Side-chain changes in a minibinder against molybdopterin-guanine dinucleotide biosynthesis protein B

The surface that the binder covers is made up of a helical face, neighbouring strands and the loops around them, and it presents a mixture of nonpolar and charged side chains. It belongs to molybdopterin-guanine dinucleotide biosynthesis protein B from a Planctomycetaceae bacterium. All structures and binding outcomes described here are computed, not measured in a laboratory.

Target sequence: MTASEVNCDTNENSDRQPPRLHIVGRRNAGKTTLVCELISAIQDRGFRVATVKHTHHNHELDTPGKDSFQHRQAGAAAVGILSPQLTALFVPETRAESDEMRYRRFEQAFRDCDLIVVEGDLNTSAPRVEVWRSTVGERPYAVSDSDIRAVVSDE

Starting sequence of the 85-residue binder: DDVEVEFIRDGDDATVRITSDDPNGLFIVIVFDSNGNIVFVALARENRRDDDEVIYTVDAEWDGDDDDEPVRVIAVNLNDDRRVR

Computed backbone of the complex, before any changes:
Amino acid sequence: MTASEVNCDTNENSDRQPPRLHIVGRRNAGKTTLVCELISAIQDRGFRVATVKHTHHNHELDTPGKDSFQHRQAGAAAVGILSPQLTALFVPETRAESDEMRYRRFEQAFRDCDLIVVEGDLNTSAPRVEVWRSTVGERPYAVSDSDIRAVVSDE
Amino acid sequence: DDVEVEFIRDGDDATVRITSDDPNGLFIVIVFDSNGNIVFVALARENRRDDDEVIYTVDAEWDGDDDDEPVRVIAVNLNDDRRVR
Repeated sequence: MTASEVNCDTNENSDRQPPRLHIVGRRNAGKTTLVCELISAIQDRGFRVATVKHTHHNHELDTPGKDSFQHRQAGAAAVGILSPQLTALFVPETRAESDEMRYRRFEQAFRDCDLIVVEGDLNTSAPRVEVWRSTVGERPYAVSDSDIRAVVSDE
Repeated sequence: DDVEVEFIRDGDDATVRITSDDPNGLFIVIVFDSNGNIVFVALARENRRDDDEVIYTVDAEWDGDDDDEPVRVIAVNLNDDRRVR
């Protein structure tokens, strides 16, 4: 049995992207509430979690008139902000890429996390957990989507 | 589904045991009490491996007063790339 005493060396090497879990659900089903509860519970157990909010709306994420917004309007390919509490990065989207490819843009920022929790993005192949409540007036997506792994309901 | 989940309580201790045929599984475990509050969340650790199945576990404190209080347990394999669609 020869193996592997060639050590694959245990040096990490990587290209480490944390796994993603998506919290999906209809409007007002409670996604943000569950995501926030998960963040708290996961970090209380000593794991590090990163999050992404997936939206398909074109919202301005910076504030018009601020210096960083002006840099982008002048044509900067990307704009960074360093403040005492936060680091922000705005990258204009100039070509359509799939959302799966775009998650990799966070690779460096998330490399020391154990888990990425994404709010939304129903069309991913990554694991999805649905939040549902009867007040949304429609059946859970899981009724017709067998790849959703679980449904969390407050009743 | 090829995943079996057991929730075992003993006083202030709880264990979630997941039996899976995925040798590369990475399970997040979420436990809810009967009121719908999250009791704990954790990533499960591989505990034991046989030819056809692997046991993953989470050990945690359970803060309930009653060993028969109903709970809901969700275990999701974060490395399950075998599901397509």

Every change is made in the binder. Each mutant is built on, and compared with, the best design so far, called the reference. The first reference is the starting design, which has no reliably modelled position on the target.

Predicted engagement of the target by the p.Ile28Glu/p.Ile38Lys/p.Phe40Tyr mutant wanes. Charges replace isoleucines in strand 3 and a loop, and a ring in strand 4 gains a hydroxyl. Neither design can be placed with confidence, so contacts cannot explain the loss.

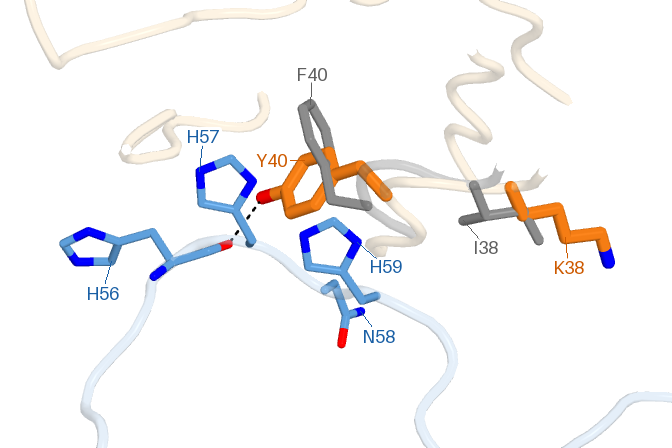
Changes p.Ile38Lys/p.Phe40Tyr with target His56, His57, Asn58 and His59, the old binder laid onto the new pose, with old side chains gray, new ones orange and target residues blue. Each close-up shows one of several predicted models, with close polar atoms joined by dashes; the description keeps to bonds found in a majority of the models.

The p.Ile28Arg mutant's computed affinity sinks below that of the reference. A long, positive side chain replaces a branched, nonpolar one in strand 3. The placement stays uncertain, leaving no structural explanation.

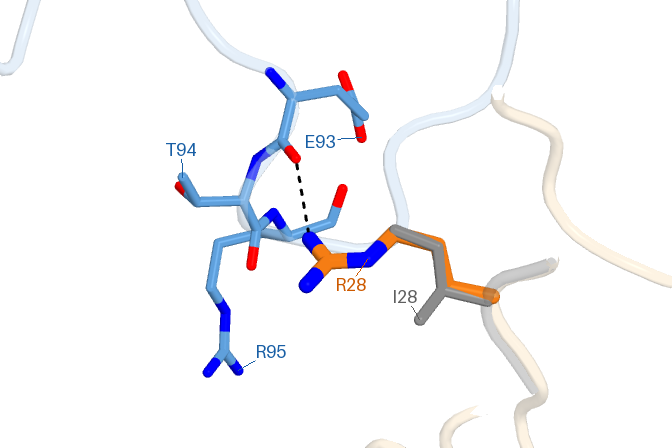
Change p.Ile28Arg with target Glu93, Thr94 and Arg95, the old binder laid onto the new pose.

Assuming the binder acquires p.Val41Ile, the complex is expected to be less stable. This strand 4 side chain grows by just one carbon, but neither version gives a dependable interface to interpret.

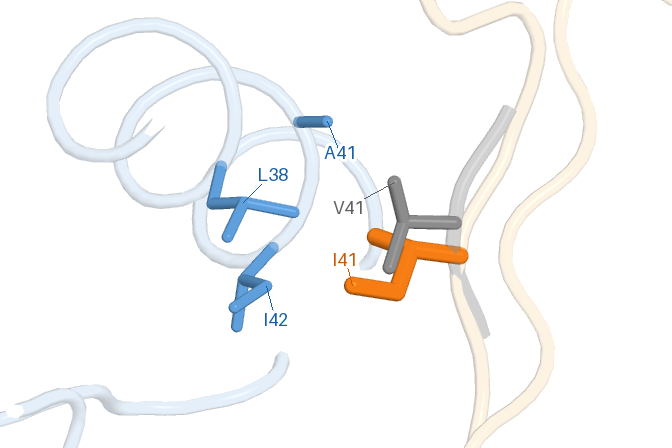
Change p.Val41Ile with target Leu38, Ala41 and Ile42.

With p.Arg83Ser, predicted binding improves. The binder now takes up a well-defined position, in which loop residue Ser83 hydrogen-bonds to target Ser125. A small hydroxyl side chain may suit this target loop better than a long, charged one. The change is carried forward.

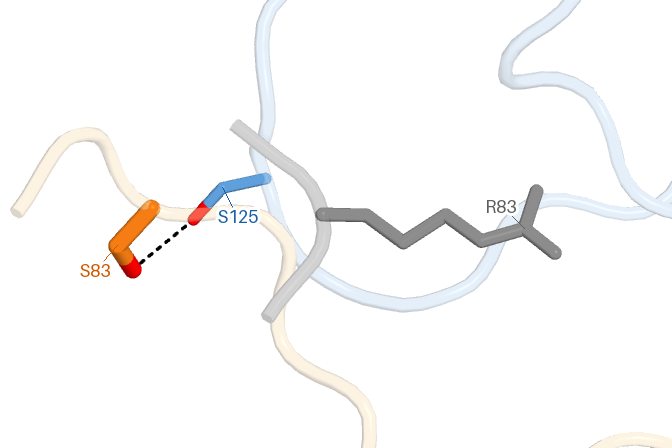
Change p.Arg83Ser with target Ser125, the old binder laid onto the new pose.

For p.Val41Glu, modelled binding to the target is lower. In the reference, Val41 rests against Ala41 and Ile42 of the target helix and makes a backbone hydrogen bond to target Arg45. The mutant has no clear placement, plausibly because a carboxylate is costly to bury against nonpolar side chains.

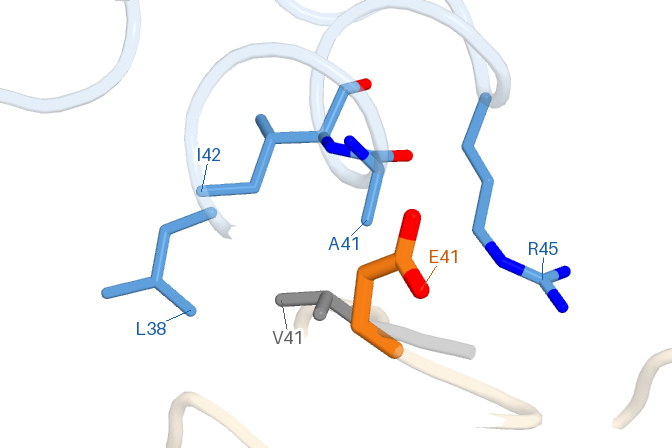
Change p.Val41Glu, laid onto the earlier pose, with target Leu38, Ala41, Ile42 and Arg45.

Engagement of the target by the p.Ile30Thr mutant is predicted to wane. Ile30, in strand 3, lies against target Leu38, whereas the threonine version cannot be positioned reliably. The smaller, more polar residue probably covers that leucine less well.

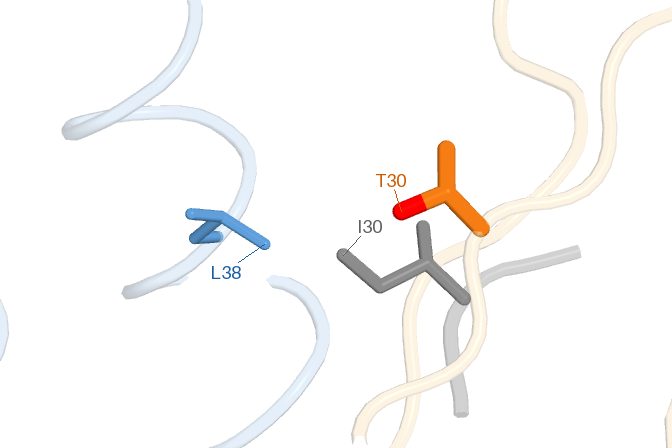
Change p.Ile30Thr with target Leu38.

The p.Asn37Arg mutant's predicted affinity rises far above that of the reference. Loop residue Asn37 has no consistent partner, while Arg37 just reaches target Glu37, and binder Phe40 loses its packing against target Arg45. Attraction between opposite charges is a reasonable inference, although so light a contact does not fully explain the size of the gain. Arg37 joins Ser83 in the reference.

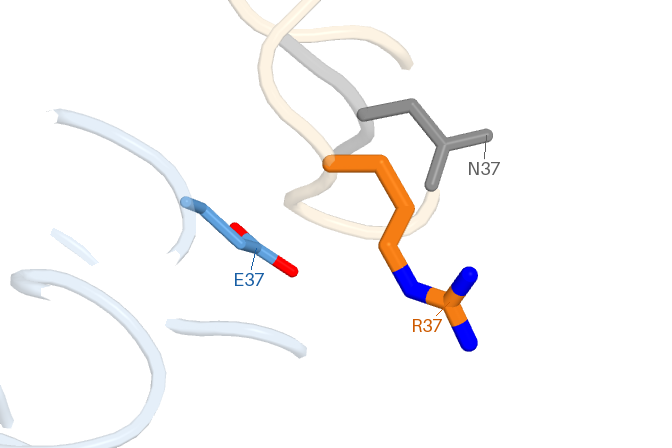
Change p.Asn37Arg with target Glu37.

If the binder acquires p.Ile28Leu, the modelled complex is less stable. Ile28 contacts target Leu21, whereas leucine meets target Ile42. Binder Val41 and Leu78 gain packing against target Leu38 and Leu115, respectively, but binder Asp80 loses its packing against target Arg149. Different branching seems to redistribute the fit, and added contacts need not make it better.

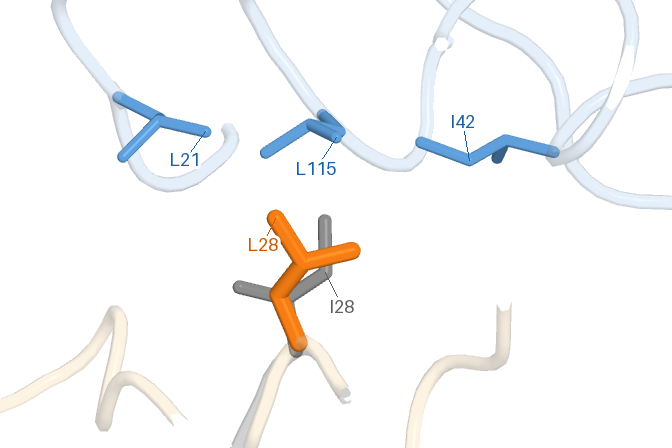
Change p.Ile28Leu with target Leu21, Ile42 and Leu115.

With p.Arg72Asn/p.Leu78Tyr/p.Asp81Glu, computed binding weakens sharply. In the reference, Arg72 of strand 7 grazes target Val151, loop residue Leu78 covers target Pro19 and Leu21, and Asp81 hydrogen-bonds to target Ser125. The mutant lacks a trustworthy pose. Tyrosine may crowd the nonpolar patch, or glutamate may overreach the serine, but the effects cannot be separated.

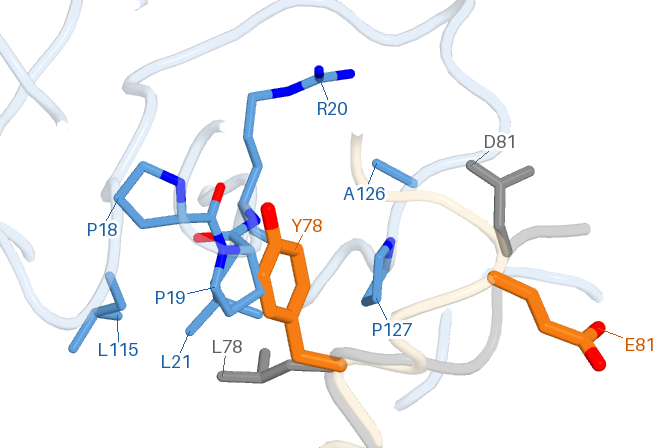
Changes p.Leu78Tyr/p.Asp81Glu, laid onto the earlier pose, with target Pro19, Leu21, Leu115, Ala126 and Pro127.

For p.Ser83Ile, predicted binding is much lower. Ser83 by now only brushes target Ser125. Isoleucine packs against that residue, but the main-chain hydrogen bond between binder Arg82 and target Ser125 disappears. The bulkier side chain may keep the two backbones from pairing.

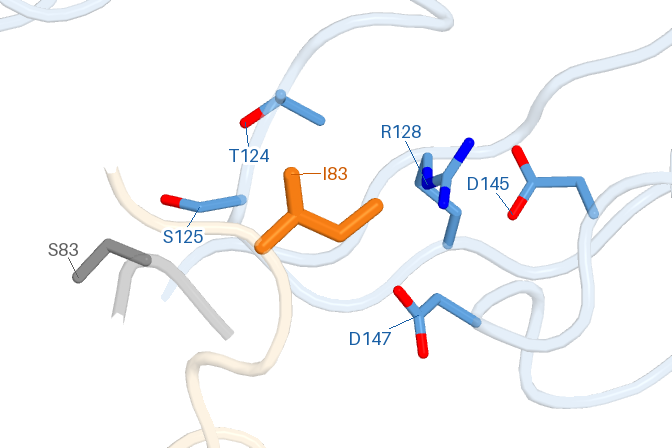
Change p.Ser83Ile with target Thr124, Ser125, Arg128, Asp145 and Asp147.

Modelled engagement of the target by the p.Leu26Gly mutant falls steeply. Loop residue Leu26 sits against target Pro19, and without it the binder's position becomes uncertain. Glycine removes the nonpolar side chain and adds flexibility, either of which could contribute.

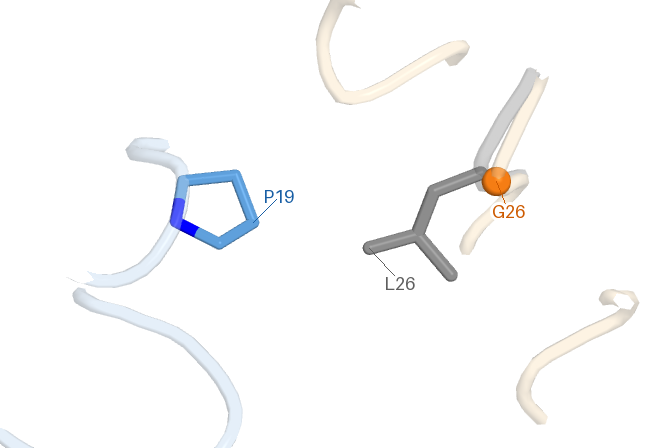
Change p.Leu26Gly, laid onto the earlier pose, with target Pro19.

The p.Ile74Met mutant's expected affinity sinks far below that of the reference. Ile74, in strand 7, fits against target Val129 and Ala150, while the mutant yields no reliable arrangement. Methionine is also nonpolar, so the compact, branched shape of isoleucine appears to matter here.

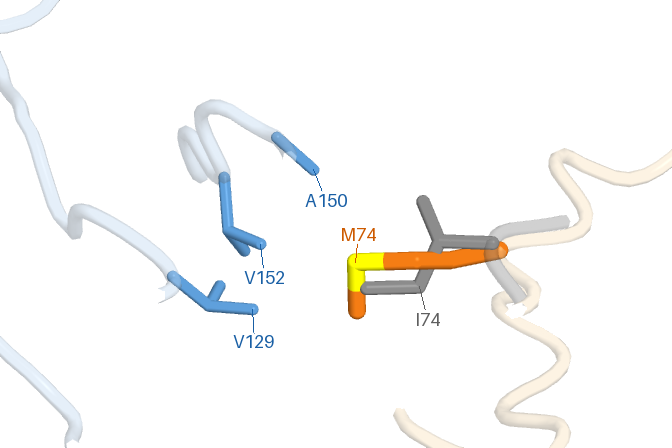
Change p.Ile74Met with target Val129, Ala150 and Val152.

Assuming the binder acquires p.Val41Ile/p.Leu78Phe/p.Arg82Glu, the complex is predicted to be far less stable. The first two changes enlarge side chains facing the target helix and the target's Pro19 and Leu21. Loop residue Arg82, besides its backbone bond to target Ser125, forms a salt bridge with target Asp147 and lies against target Arg149 despite their like charges. The mutant cannot be placed with confidence. Glutamate could repel target Asp147, though crowding at the other positions may also contribute.

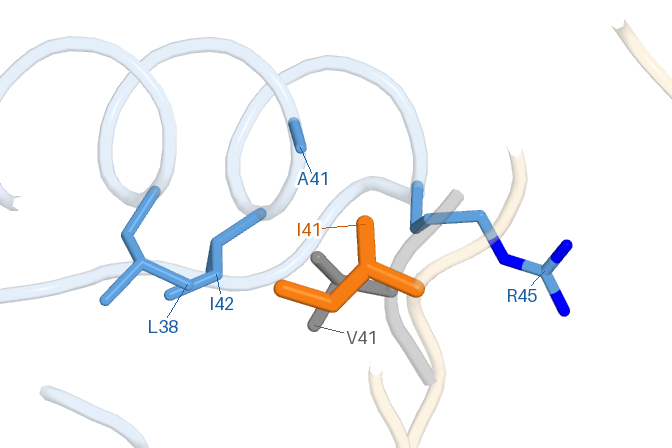
Change p.Val41Ile, laid onto the earlier pose, with target Leu38, Ala41, Ile42 and Arg45.

With p.Phe32Trp/p.Phe40Asn/p.Arg82Tyr, modelled binding weakens greatly. Position 32, in strand 3, still meets target Val152, and position 40 still skims target Arg45. Tyr82 rests on target Ser125 and has a backbone hydrogen bond to it, but cannot form the salt bridge with target Asp147. The binder shifts, losing the packing of Val41 against target Ile42 and the hydrogen bonds from Asp80 to target Arg149 and from Asp81 to target Ser125. Both mutants lacking Arg82 fare poorly, though neither isolates its role.

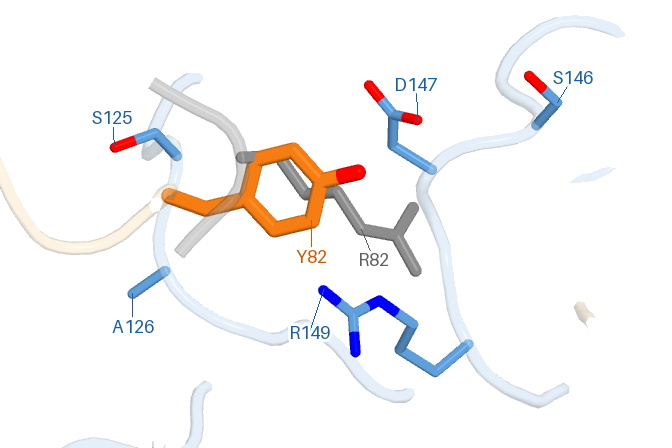
Change p.Arg82Tyr with target Ser125, Ala126, Ser146, Asp147 and Arg149.

For p.Ala42Asp, computed binding to the target is higher. Ala42, in strand 4, scarcely reaches target Arg45, whereas aspartate lies against it and forms a salt bridge. The contrast with p.Val41Glu suggests that an acid helps on this strand when it faces the arginine and hurts when it faces the nonpolar part of the helix. Asp42 is kept in the reference.

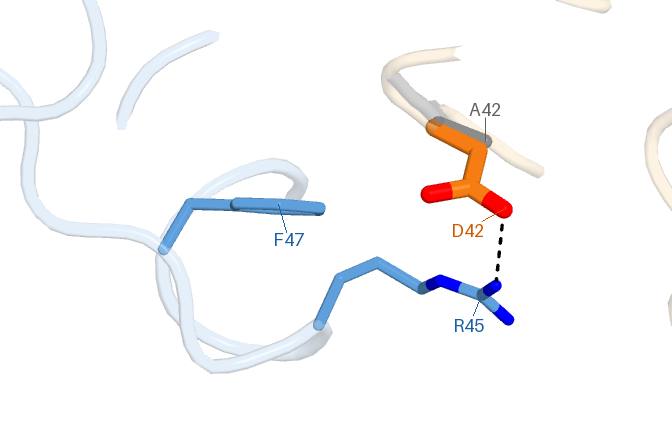
Change p.Ala42Asp with target Arg45 and Phe47.

Predicted engagement of the target by the p.Ser83Tyr mutant wanes. Like serine, tyrosine touches target Ser125 only lightly, and it adds glancing contacts with target Asp147 and Arg149. Binder Asp81 loses its hydrogen bond and packing with target Ser125, and binder Arg82 no longer packs against target Arg149. As with isoleucine, bulk here seems to disturb neighbouring residues.

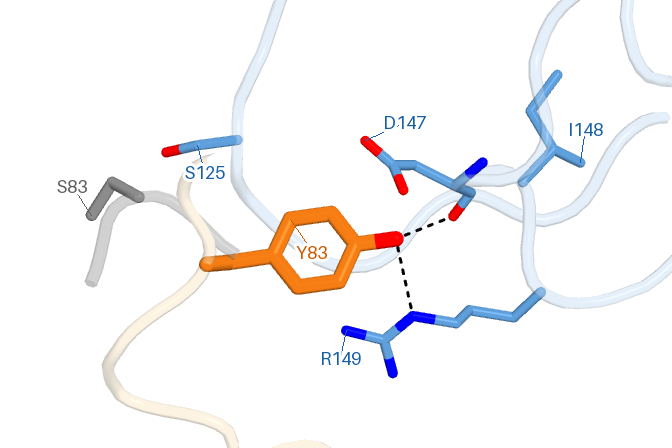
Change p.Ser83Tyr with target Ser125, Asp147, Ile148 and Arg149.

The p.Asp12Asn/p.Ser34Ala/p.Leu43Phe mutant's modelled affinity rises above that of the reference. Loop position 12 has no lasting target contact in either form, and loop position 34 gains only a marginal one with target Asp154. In strand 4, Leu43 contacts target Phe47, while Phe43 spans target Phe47 and Leu115. Elsewhere, binder Leu78 gains contact with target Leu115, and binder Arg82 hydrogen-bonds to the backbone of target Thr124, settles against target Ser125 and is no longer close to the like charge of target Arg149. Packing is lost between Ile28 and target Leu21 and between Phe32 and target Leu34. Wider nonpolar coverage by Phe43 is a plausible cause, but no change is tested alone. All three are carried forward.

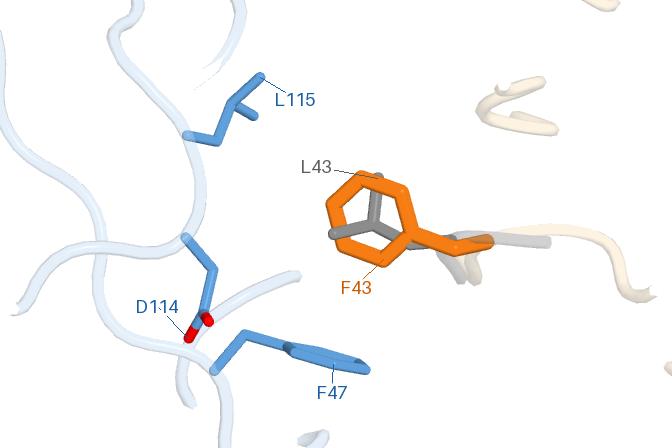
Change p.Leu43Phe with target Phe47, Asp114 and Leu115.

If the binder acquires p.Phe43Tyr, the complex is expected to be much less stable. The ring keeps its contact with target Phe47 but loses target Leu115. Binder Asp42 gains packing against target Arg45 as Phe40 loses it, and the salt bridge from binder Arg85 to target Asp147 breaks. The added hydroxyl is probably hard to accommodate in this nonpolar patch.

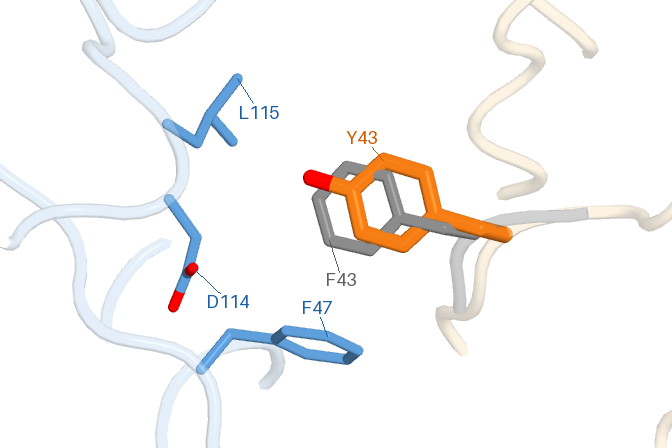
Change p.Phe43Tyr with target Phe47, Asp114 and Leu115.

The best design overall carries p.Asp12Asn/p.Ser34Ala/p.Asn37Arg/p.Ala42Asp/p.Leu43Phe/p.Arg83Ser. It is predicted to bind far better than the starting design, and its interface is modelled with confidence.

Final sequence: DDVEVEFIRDGNDATVRITSDDPNGLFIVIVFDANGRIVFVDFARENRRDDDEVIYTVDAEWDGDDDDEPVRVIAVNLNDDRSVR

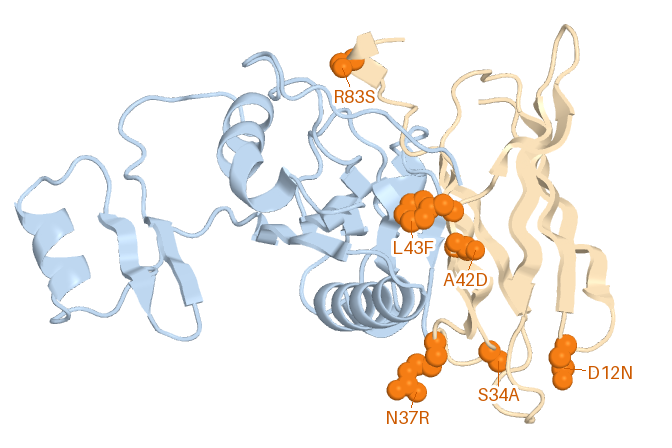
The whole final complex, with the target pale blue, the binder pale orange and side chains that differ from the start as orange spheres.

Against this target, the predictions favor a closely fitted nonpolar centre. Binder Ile30, Ile38 and Val41 cover the target helix from Leu34 to Ile42, binder Leu26 and Leu78 meet target Pro19, and binder Phe43 spans target Phe47 and Leu115. On the target's strands, Val129 and Ala150 receive binder Ile74, and Val152 receives binder Phe32. Among the residues compared, the preference is for isoleucine at 28, 30 and 74, valine at 41, leucine at 26 and a ring without a hydroxyl at 43.

Around that centre, the predictions favor complementary charges. In the final model, binder Arg37, Asp42, Asp80 and Arg85 form salt bridges with target Glu37, Arg45, Arg149 and Asp147, respectively. Binder Asp81 and the backbone of Arg82 hydrogen-bond to target Ser125, an arrangement that fares best with a small serine at 83. The predictions disfavor bulk at 83, polar or charged groups in the nonpolar centre, loss of the side chain at 26, and even modest alterations of shape at 28, 41 and 74.